Mutating a minibinder against a DUF1330 domain-containing protein

Target sequence: MTAYGIAHIRPETVNEDVLEYIERIQSTMEPFEGRFLVHGAEVEVMEGPFPGTVVVVGFPDMARARAWYASPAYQALIPLRTRHMAGEVILVEGVPADYDAGRTAAALRAAAGL

Starting binder sequence: HELIIPVSREDLLEVGREYREEGQFVDEDSDGNLVFTAFDENGRMLLFGEYDPEEETLTVYALVGVSPELRDELFEIVRERIEEVKRRR

Modelled complex:
């Protein structure tokens, strides 16, 4: 199943380390078939607060997403980001093509005895 | 700094099944390669490992931000868990 790397990065002033991170990150993803899906587009906050930006990267599976994050090339870039920016980075598995949220709701209802 | 452990594919898969609730995972990518990961109780990835099926070895290293002291403790835990599974076969 498709896997996602998601970052929520708080606002920060542009600097050389951040620019180097941006310049180098894409090549670290290529060996793992990682692709940007969202890269810092303006966030429209419907319910908030939600300061900062979002980055979303897609991978073919969780094993590749984990291997990318742990790769020497990406690990070397992490300090460039973390020295200057507060934020969260997560990896999360997507759903299969036939996913049905109604089945999830039914399972949760049953587990709760409702 | 790396931990290198001899282990069969079958034993490594069993380690992943047995210690999953302790945050230690063994997963197969779409090409059939085994990937080892270990997480802390907050879901932070601490260790990563790759399996060589020809040599039957797992090579494990710690991610950035893991102190040398914590790394060595985690390596000992991983080694003991793998050896435990190997003994039970």

All structures and outcomes here are computational predictions, not laboratory measurements.

Step 1. Phe39Leu + Phe48Val. In the binder's strands, Phe39 rests against target Arg66, and Phe48 covers the helical patch of target Arg66, Ala67 and Ala70. The predicted outcome for engagement of the target is a loss. The variant cannot be placed reliably. Smaller side chains may leave the patch poorly covered, though either mutation could be responsible.

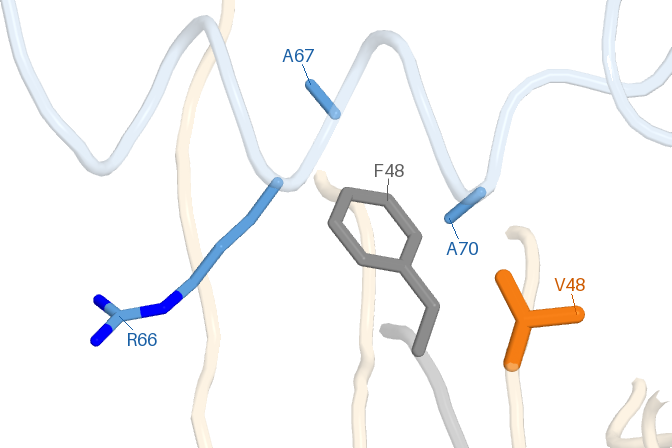
Binder Phe48Val beside target Arg66, Ala67 and Ala70, with the old side chain gray, the new one orange and target residues blue. Each close-up shows one of several predicted models, with close polar atoms joined by dashes; a bond that most other predictions lack is treated as absent in the text.

Step 2. Thr37Ile. Strand residue Thr37 lies against target Arg66. The effect on predicted binding is detrimental. No dependable arrangement of the complex emerges. Isoleucine keeps the branching but replaces the hydroxyl with more hydrocarbon, which may suit this charged neighbor less well.

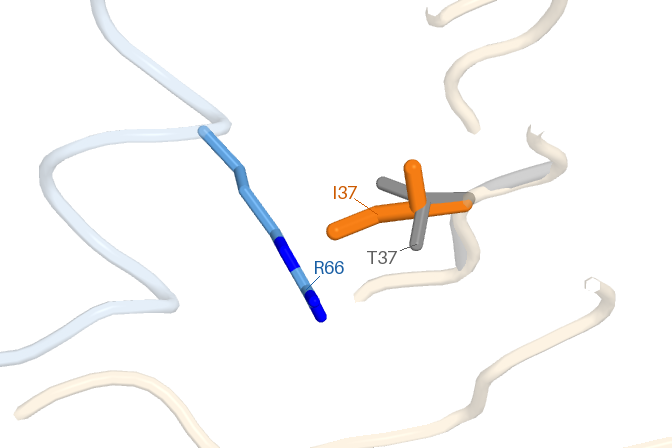
Thr37Ile, overlaid on the parent's pose, with target Arg66.

Step 3. Asp27Asn + Phe39Trp. Strand residue Asp27 forms a salt bridge with target Arg66, which Phe39 also contacts. Put simply, the pair is predicted to make this binder stick less tightly. Its position on the target becomes uncertain. The missing charge, the larger ring or both could be at fault.

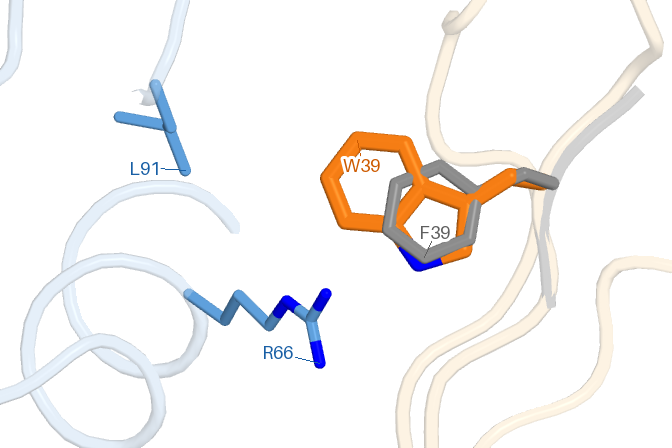
Phe39Trp, overlaid on the parent's pose, with target Arg66 and Leu91.

Step 4. Val64Tyr. Loop residue Val64 touches target Gln75 and hydrogen-bonds to it through the binder backbone. The outcome is a predicted gain in binding. Tyr64 keeps that bond, reaches target Ile78, Pro79 and Thr82, and hydrogen-bonds to Thr82. A ring tipped with a hydroxyl seems well matched to this partly nonpolar surface. The gain comes even though binder Ser30 loses its hydrogen bonds to target Asp61, and binder Asp31 its salt bridge to target Arg64. The variant becomes the parent sequence.

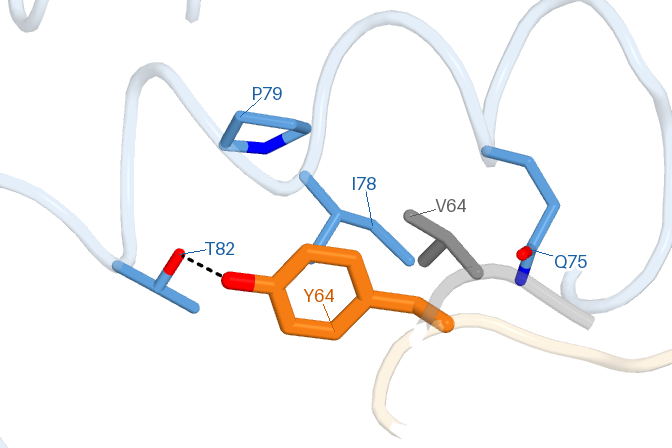
Val64Tyr with target Gln75, Ile78, Pro79 and Thr82.

Step 5. Met45Leu + Tyr64Leu. Loop residue Met45 contacts target Arg66 and Tyr69, while Tyr64 spans target Gln75, Ile78, Pro79 and Thr82. The computed outcome for target engagement is a large loss. The binder has no well-defined placement. Leucine lacks tyrosine's reach and hydroxyl, a plausible cause, but Met45Leu may contribute too.

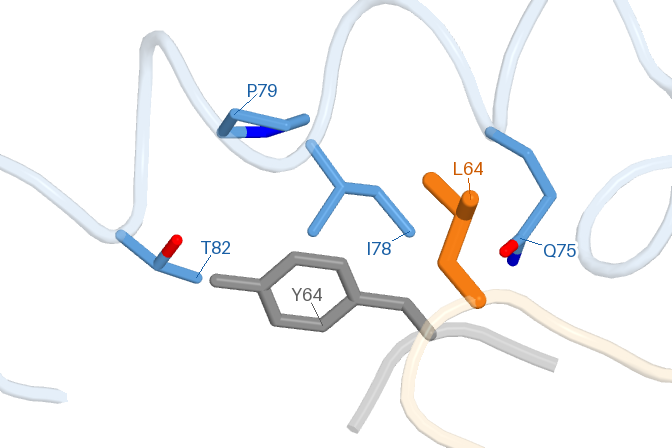
Tyr64Leu with target Gln75, Ile78, Pro79 and Thr82.

Step 6. Ser30Phe. Loop residue Ser30 now only grazes target Arg64. The effect on modelled binding is favorable. Phe30 settles against that arginine, whose long chain and flat charged group make a good partner for an aromatic ring. This apparently outweighs the loss of the salt bridge from binder Asp27 to target Arg66. Phe30 joins Tyr64 in the parent sequence.

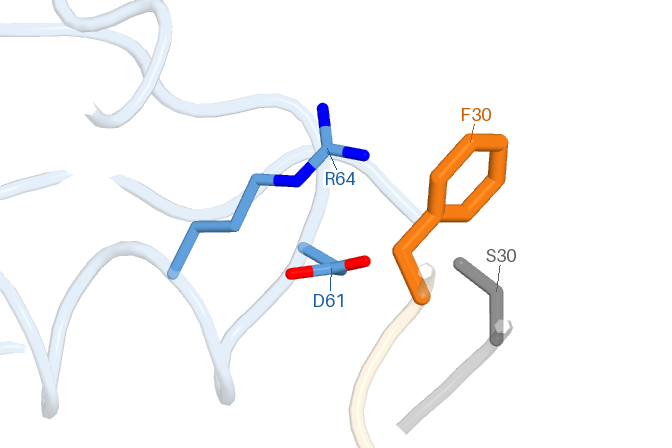
Ser30Phe with target Asp61 and Arg64.

Step 7. Tyr64Arg. Tyr64 lies across target Ile78 and Pro79 and hydrogen-bonds to target Gln75 and Thr82. Put simply, this binder is expected to stick far less tightly. The prediction settles on no convincing complex. Arginine has length and can donate hydrogen bonds, but a flexible, charged chain is probably a poor substitute for a ring on this surface.

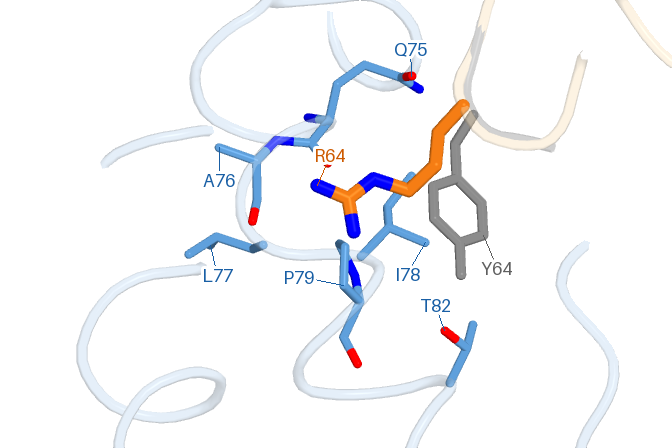
Tyr64Arg, overlaid on the parent's pose, with target Gln75, Ala76, Leu77, Ile78, Pro79 and Thr82.

Step 8. Phe48Tyr + Leu63Ala. Phe48 covers target Arg66, Ala67 and Ala70, and loop residue Leu63 nestles against target Tyr69, Ala70 and Gln75. The outcome is a large loss of predicted binding. The docking is too uncertain to assign contacts. Alanine removes most of leucine's nonpolar bulk, but this step cannot separate that from the added hydroxyl at position 48.

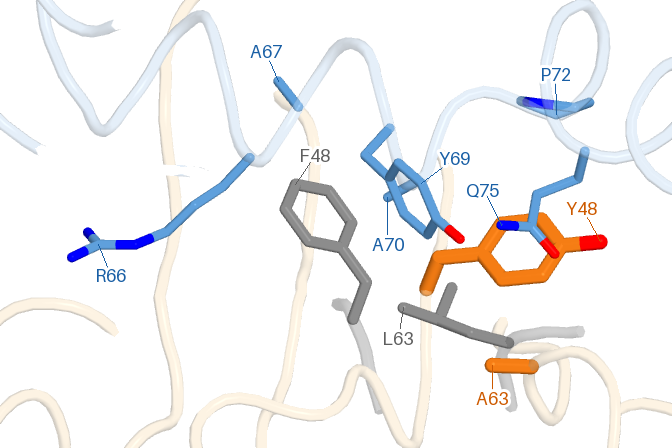
Phe48Tyr + Leu63Ala with target Arg66, Ala67, Tyr69, Ala70, Pro72 and Gln75.

Step 9. Leu63Asn. Leu63 sits against target Tyr69, Ala70 and Gln75. The predicted outcome for engagement of the target is a large loss. Again the binder cannot be positioned with confidence. Asparagine is close to leucine in size but polar, so this site probably needs hydrophobic bulk, which alanine would also fail to supply.

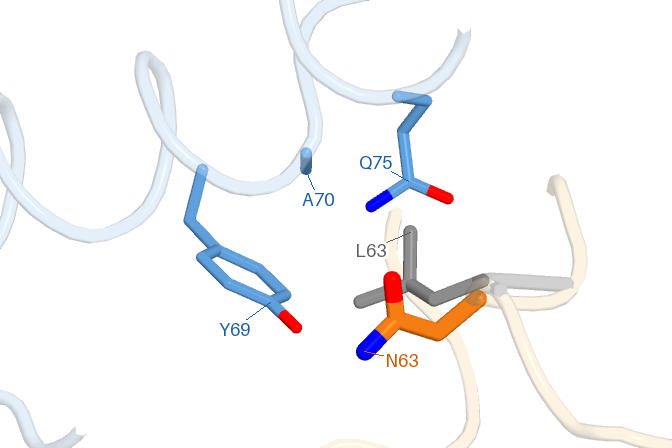
Leu63Asn, overlaid on the parent's pose, with target Tyr69, Ala70 and Gln75.

Step 10. Met45Tyr. Met45 leans on target Arg66 and Tyr69. The effect on computed binding is detrimental. Tyr45 keeps those partners, adds target Ala70 and hydrogen-bonds to the backbone of target Arg66, but binder Phe48 loses contact with that arginine. The rigid ring may be competing with its neighbor, so added contacts at one position need not improve the whole interface.

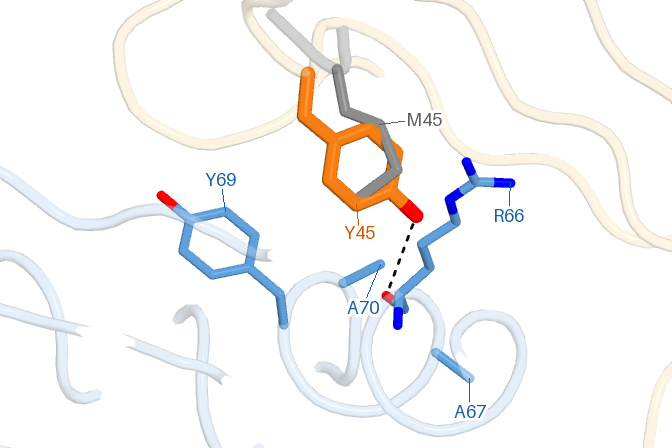
Met45Tyr with target Arg66, Ala67, Tyr69 and Ala70.

Step 11. Asp27Glu + Phe48Met. Asp27 is only marginally in contact with target Arg66, while Phe48 covers target Arg66, Ala67 and Ala70. Put simply, the pair is predicted to make the binder stick much less tightly. No trustworthy pose results. As in step 1, position 48 loses its ring, which suggests the patch prefers a flat side chain, though neither step isolates that change.

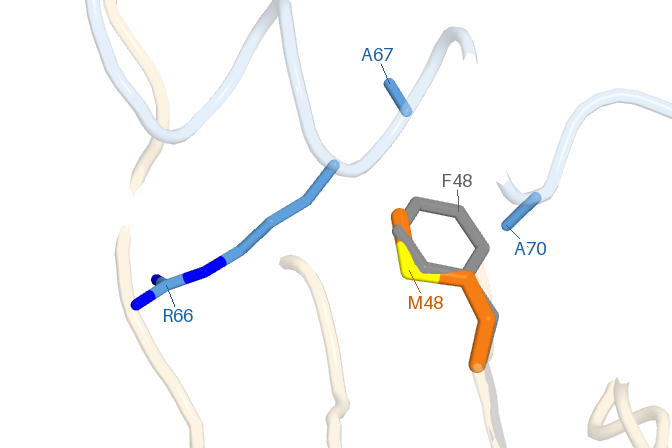
Phe48Met with target Arg66, Ala67 and Ala70.

Step 12. Asp29Tyr + Tyr61Lys. In the binder's strands, Asp29 just brushes target Ala63, and Tyr61 touches target Ala70 and hydrogen-bonds to its backbone. The outcome is no real change in predicted binding. Tyr29 rests on target Ala63, and Lys61 preserves both interactions with target Ala70. A long hydrogen-bond donor may be enough at position 61, although the mutations could offset each other. Neither is kept.

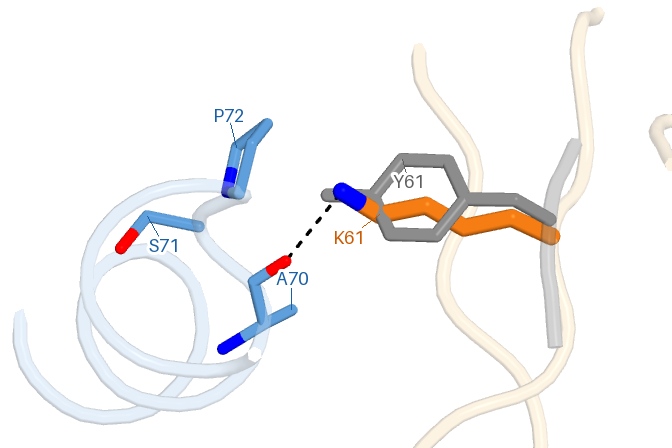
Tyr61Lys with target Ala70, Ser71 and Pro72.

Step 13. Gly43Arg + Phe48Tyr. Loop residue Gly43 has no consistent contact with the target, and Phe48 covers target Arg66, Ala67 and Ala70. The modelled outcome for target engagement is an improvement. Tyr48 covers the same residues and Arg43 finds no lasting partner, so the contacts do not explain the gain or show which mutation supplies it. Tyrosine is evidently acceptable here, which points to Leu63Ala as the likelier problem in step 8. Both mutations enter the parent sequence.

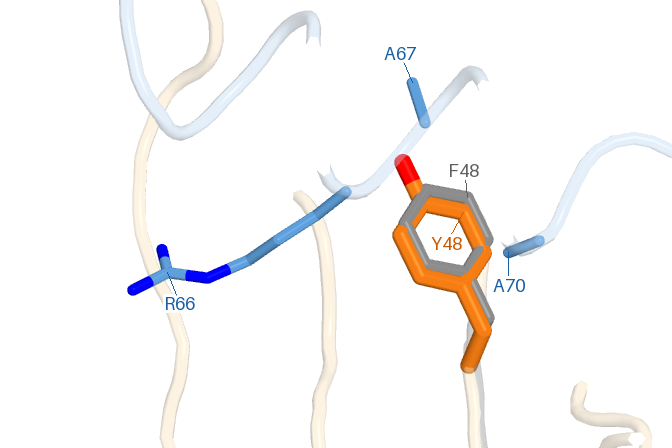
Phe48Tyr with target Arg66, Ala67 and Ala70.

Step 14. Phe30Glu. Phe30 lies along target Arg64. The effect on predicted binding is detrimental. Glu30 forms a salt bridge with that arginine but also brings its negative charge close to target Asp61. Repulsion, together with the loss of the ring, probably costs more than the salt bridge returns.

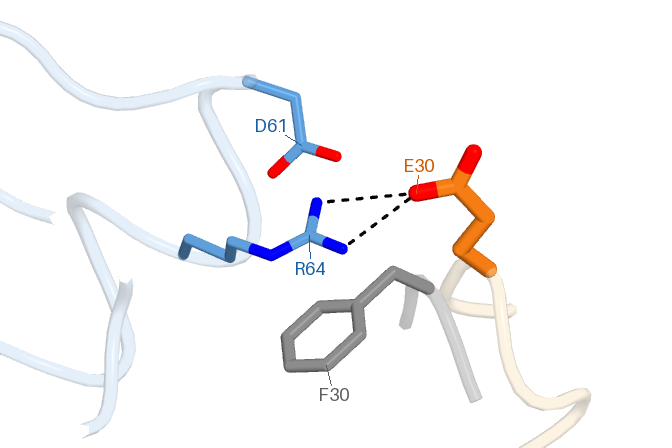
Phe30Glu with target Asp61 and Arg64.

Step 15. Pro68Asp. Pro68, in the binder's second helix, makes no regular contact with the target. Put simply, the binder is expected to stick about as before. Asp68 also stays clear of the target, which likely explains the indifference. The parent sequence keeps proline.

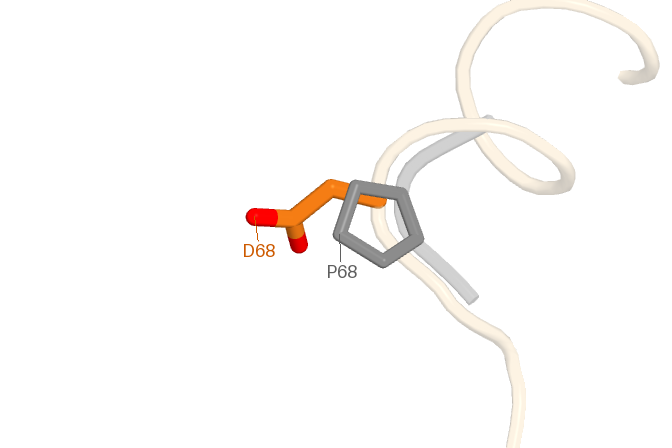
Pro68Asp, with no target residue close enough to be drawn.

Step 16. Phe39Ala. Phe39 by now only skims target Arg66. The outcome is a predicted loss of binding. Ala39 has no stable target contact, and binder Met45 also loses its hold on target Arg66. The ring may support neighboring binder side chains, a role that could also be disturbed by the leucine and tryptophan tried earlier.

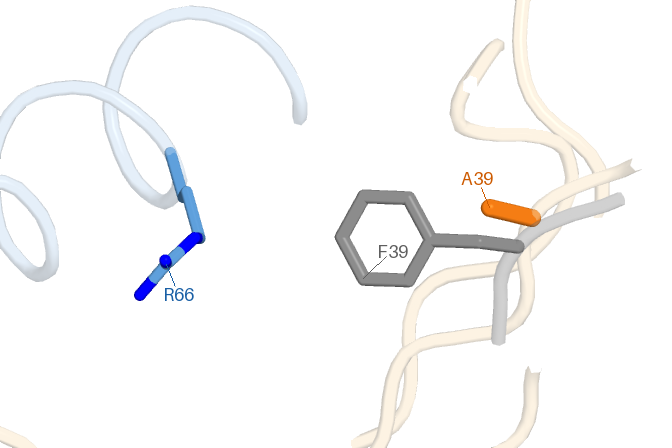
Phe39Ala with target Arg66.

Step 17. Glu21Pro + Phe30Glu. Loop residue Glu21 has no persistent target contact, and Phe30 rests on target Arg64. The computed outcome for engagement of the target is a loss. Pro21 makes no lasting contact either. Glu30 again sits near target Asp61, this time without the salt bridge, and binder Tyr61 loses its hydrogen bond to target Ala70. Phe30Glu was unfavorable alone, so it could account for the result.

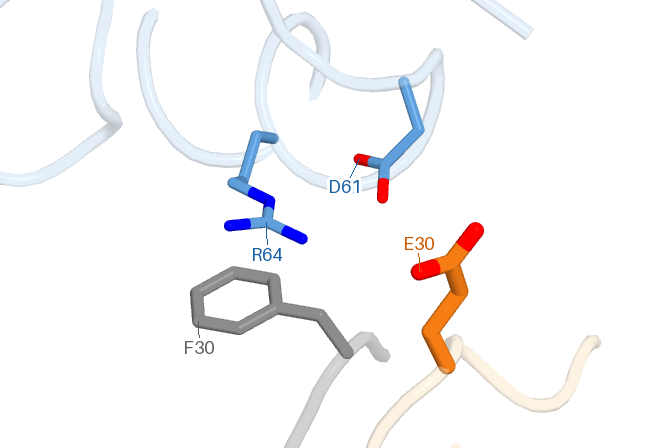
Phe30Glu with target Asp61 and Arg64.

Step 18. Phe30Gln + Tyr64Glu. Phe30 contacts target Arg64, and binder Tyr64 spans target Gln75, Ile78, Pro79 and Thr82. The effect on modelled binding is strongly detrimental. The complex has no reliable geometry. Trading rings for flexible polar chains probably weakens both ends of the interface, though each mutation's share is unknown.

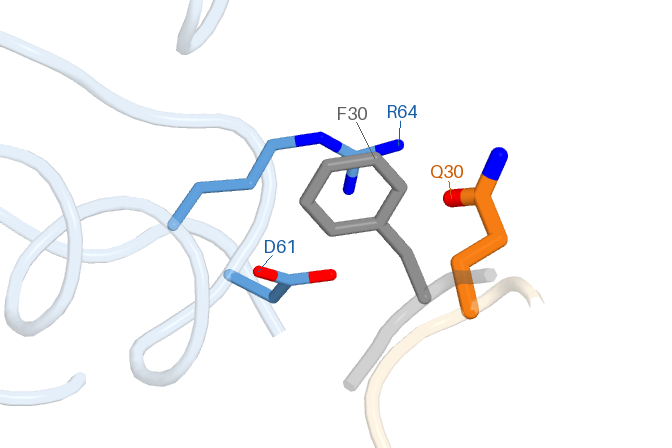
Phe30Gln, overlaid on the parent's pose, with target Asp61 and Arg64.

Step 19. Phe30Glu + Phe39Thr. Phe30 lies against target Arg64, and Phe39 lightly touches target Arg66. Put simply, the pair is predicted to make this binder stick far less tightly. Glu30 forms a salt bridge with target Arg64 but remains near target Asp61, and Thr39 has no consistent contact. Binder Asp27 regains its salt bridge to target Arg66, while binder Tyr61 loses its hydrogen bond to target Ala70. The loss exceeds that from Phe30Glu alone, consistent with a supporting role for Phe39.

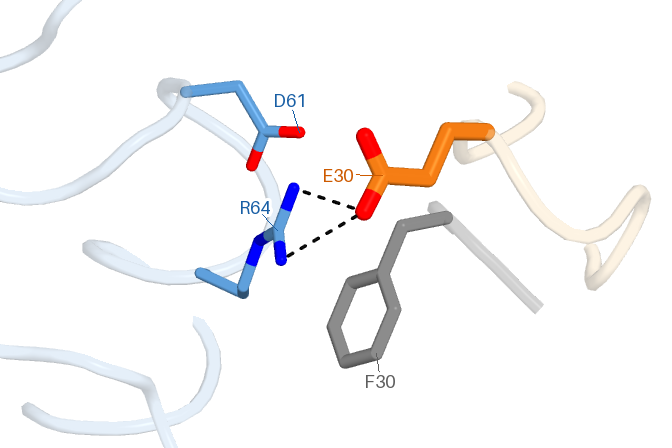
Phe30Glu with target Asp61 and Arg64.

The best design is the parent sequence from step 13, carrying Ser30Phe + Gly43Arg + Phe48Tyr + Val64Tyr. Its interface is modelled with confidence, and it is predicted to bind far better than the starting binder.

Final binder sequence: HELIIPVSREDLLEVGREYREEGQFVDEDFDGNLVFTAFDENRRMLLYGEYDPEEETLTVYALYGVSPELRDELFEIVRERIEEVKRRR

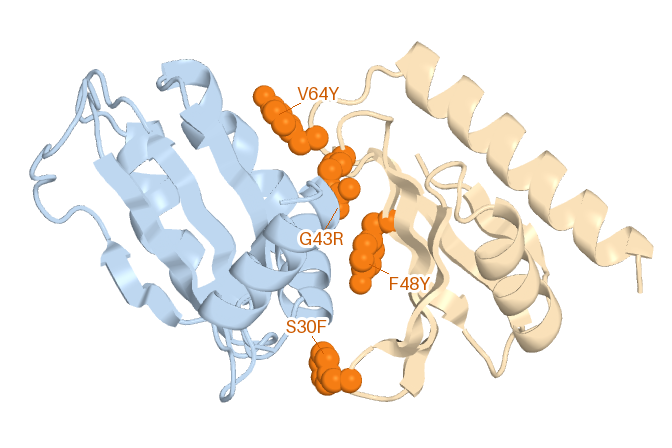
The final complex, with the target pale blue, the binder pale orange and side chains that differ from the start as orange spheres.

Against this largely helical site, the predictions favor aromatic and hydrophobic coverage with well-placed hydrogen bonds. At binder position 64 they favor tyrosine, which covers target Ile78 and Pro79 and hydrogen-bonds to target Thr82 while its backbone holds target Gln75. Position 63 favors leucine's nonpolar bulk against target Tyr69, Ala70 and Gln75. Position 48 appears to need a ring over target Arg66, Ala67 and Ala70, and position 30 favors phenylalanine against target Arg64. Flexible Met45 suits target Arg66, and position 61 supplies a hydrogen bond to the backbone of target Ala70, from tyrosine or possibly lysine. Binder Thr37 and Phe39 are best retained, although neither is a main contact in the final model.

The predictions argue against charged side chains at binder position 64, small or polar ones at 63, tyrosine at 45, a shortened side chain at 39, and glutamate at 30, close to target Asp61. Salt bridges to the target's arginines appear dispensable: the starting ones disappear as predicted binding improves, and the variants that form them in place of the Phe30 ring fare worse.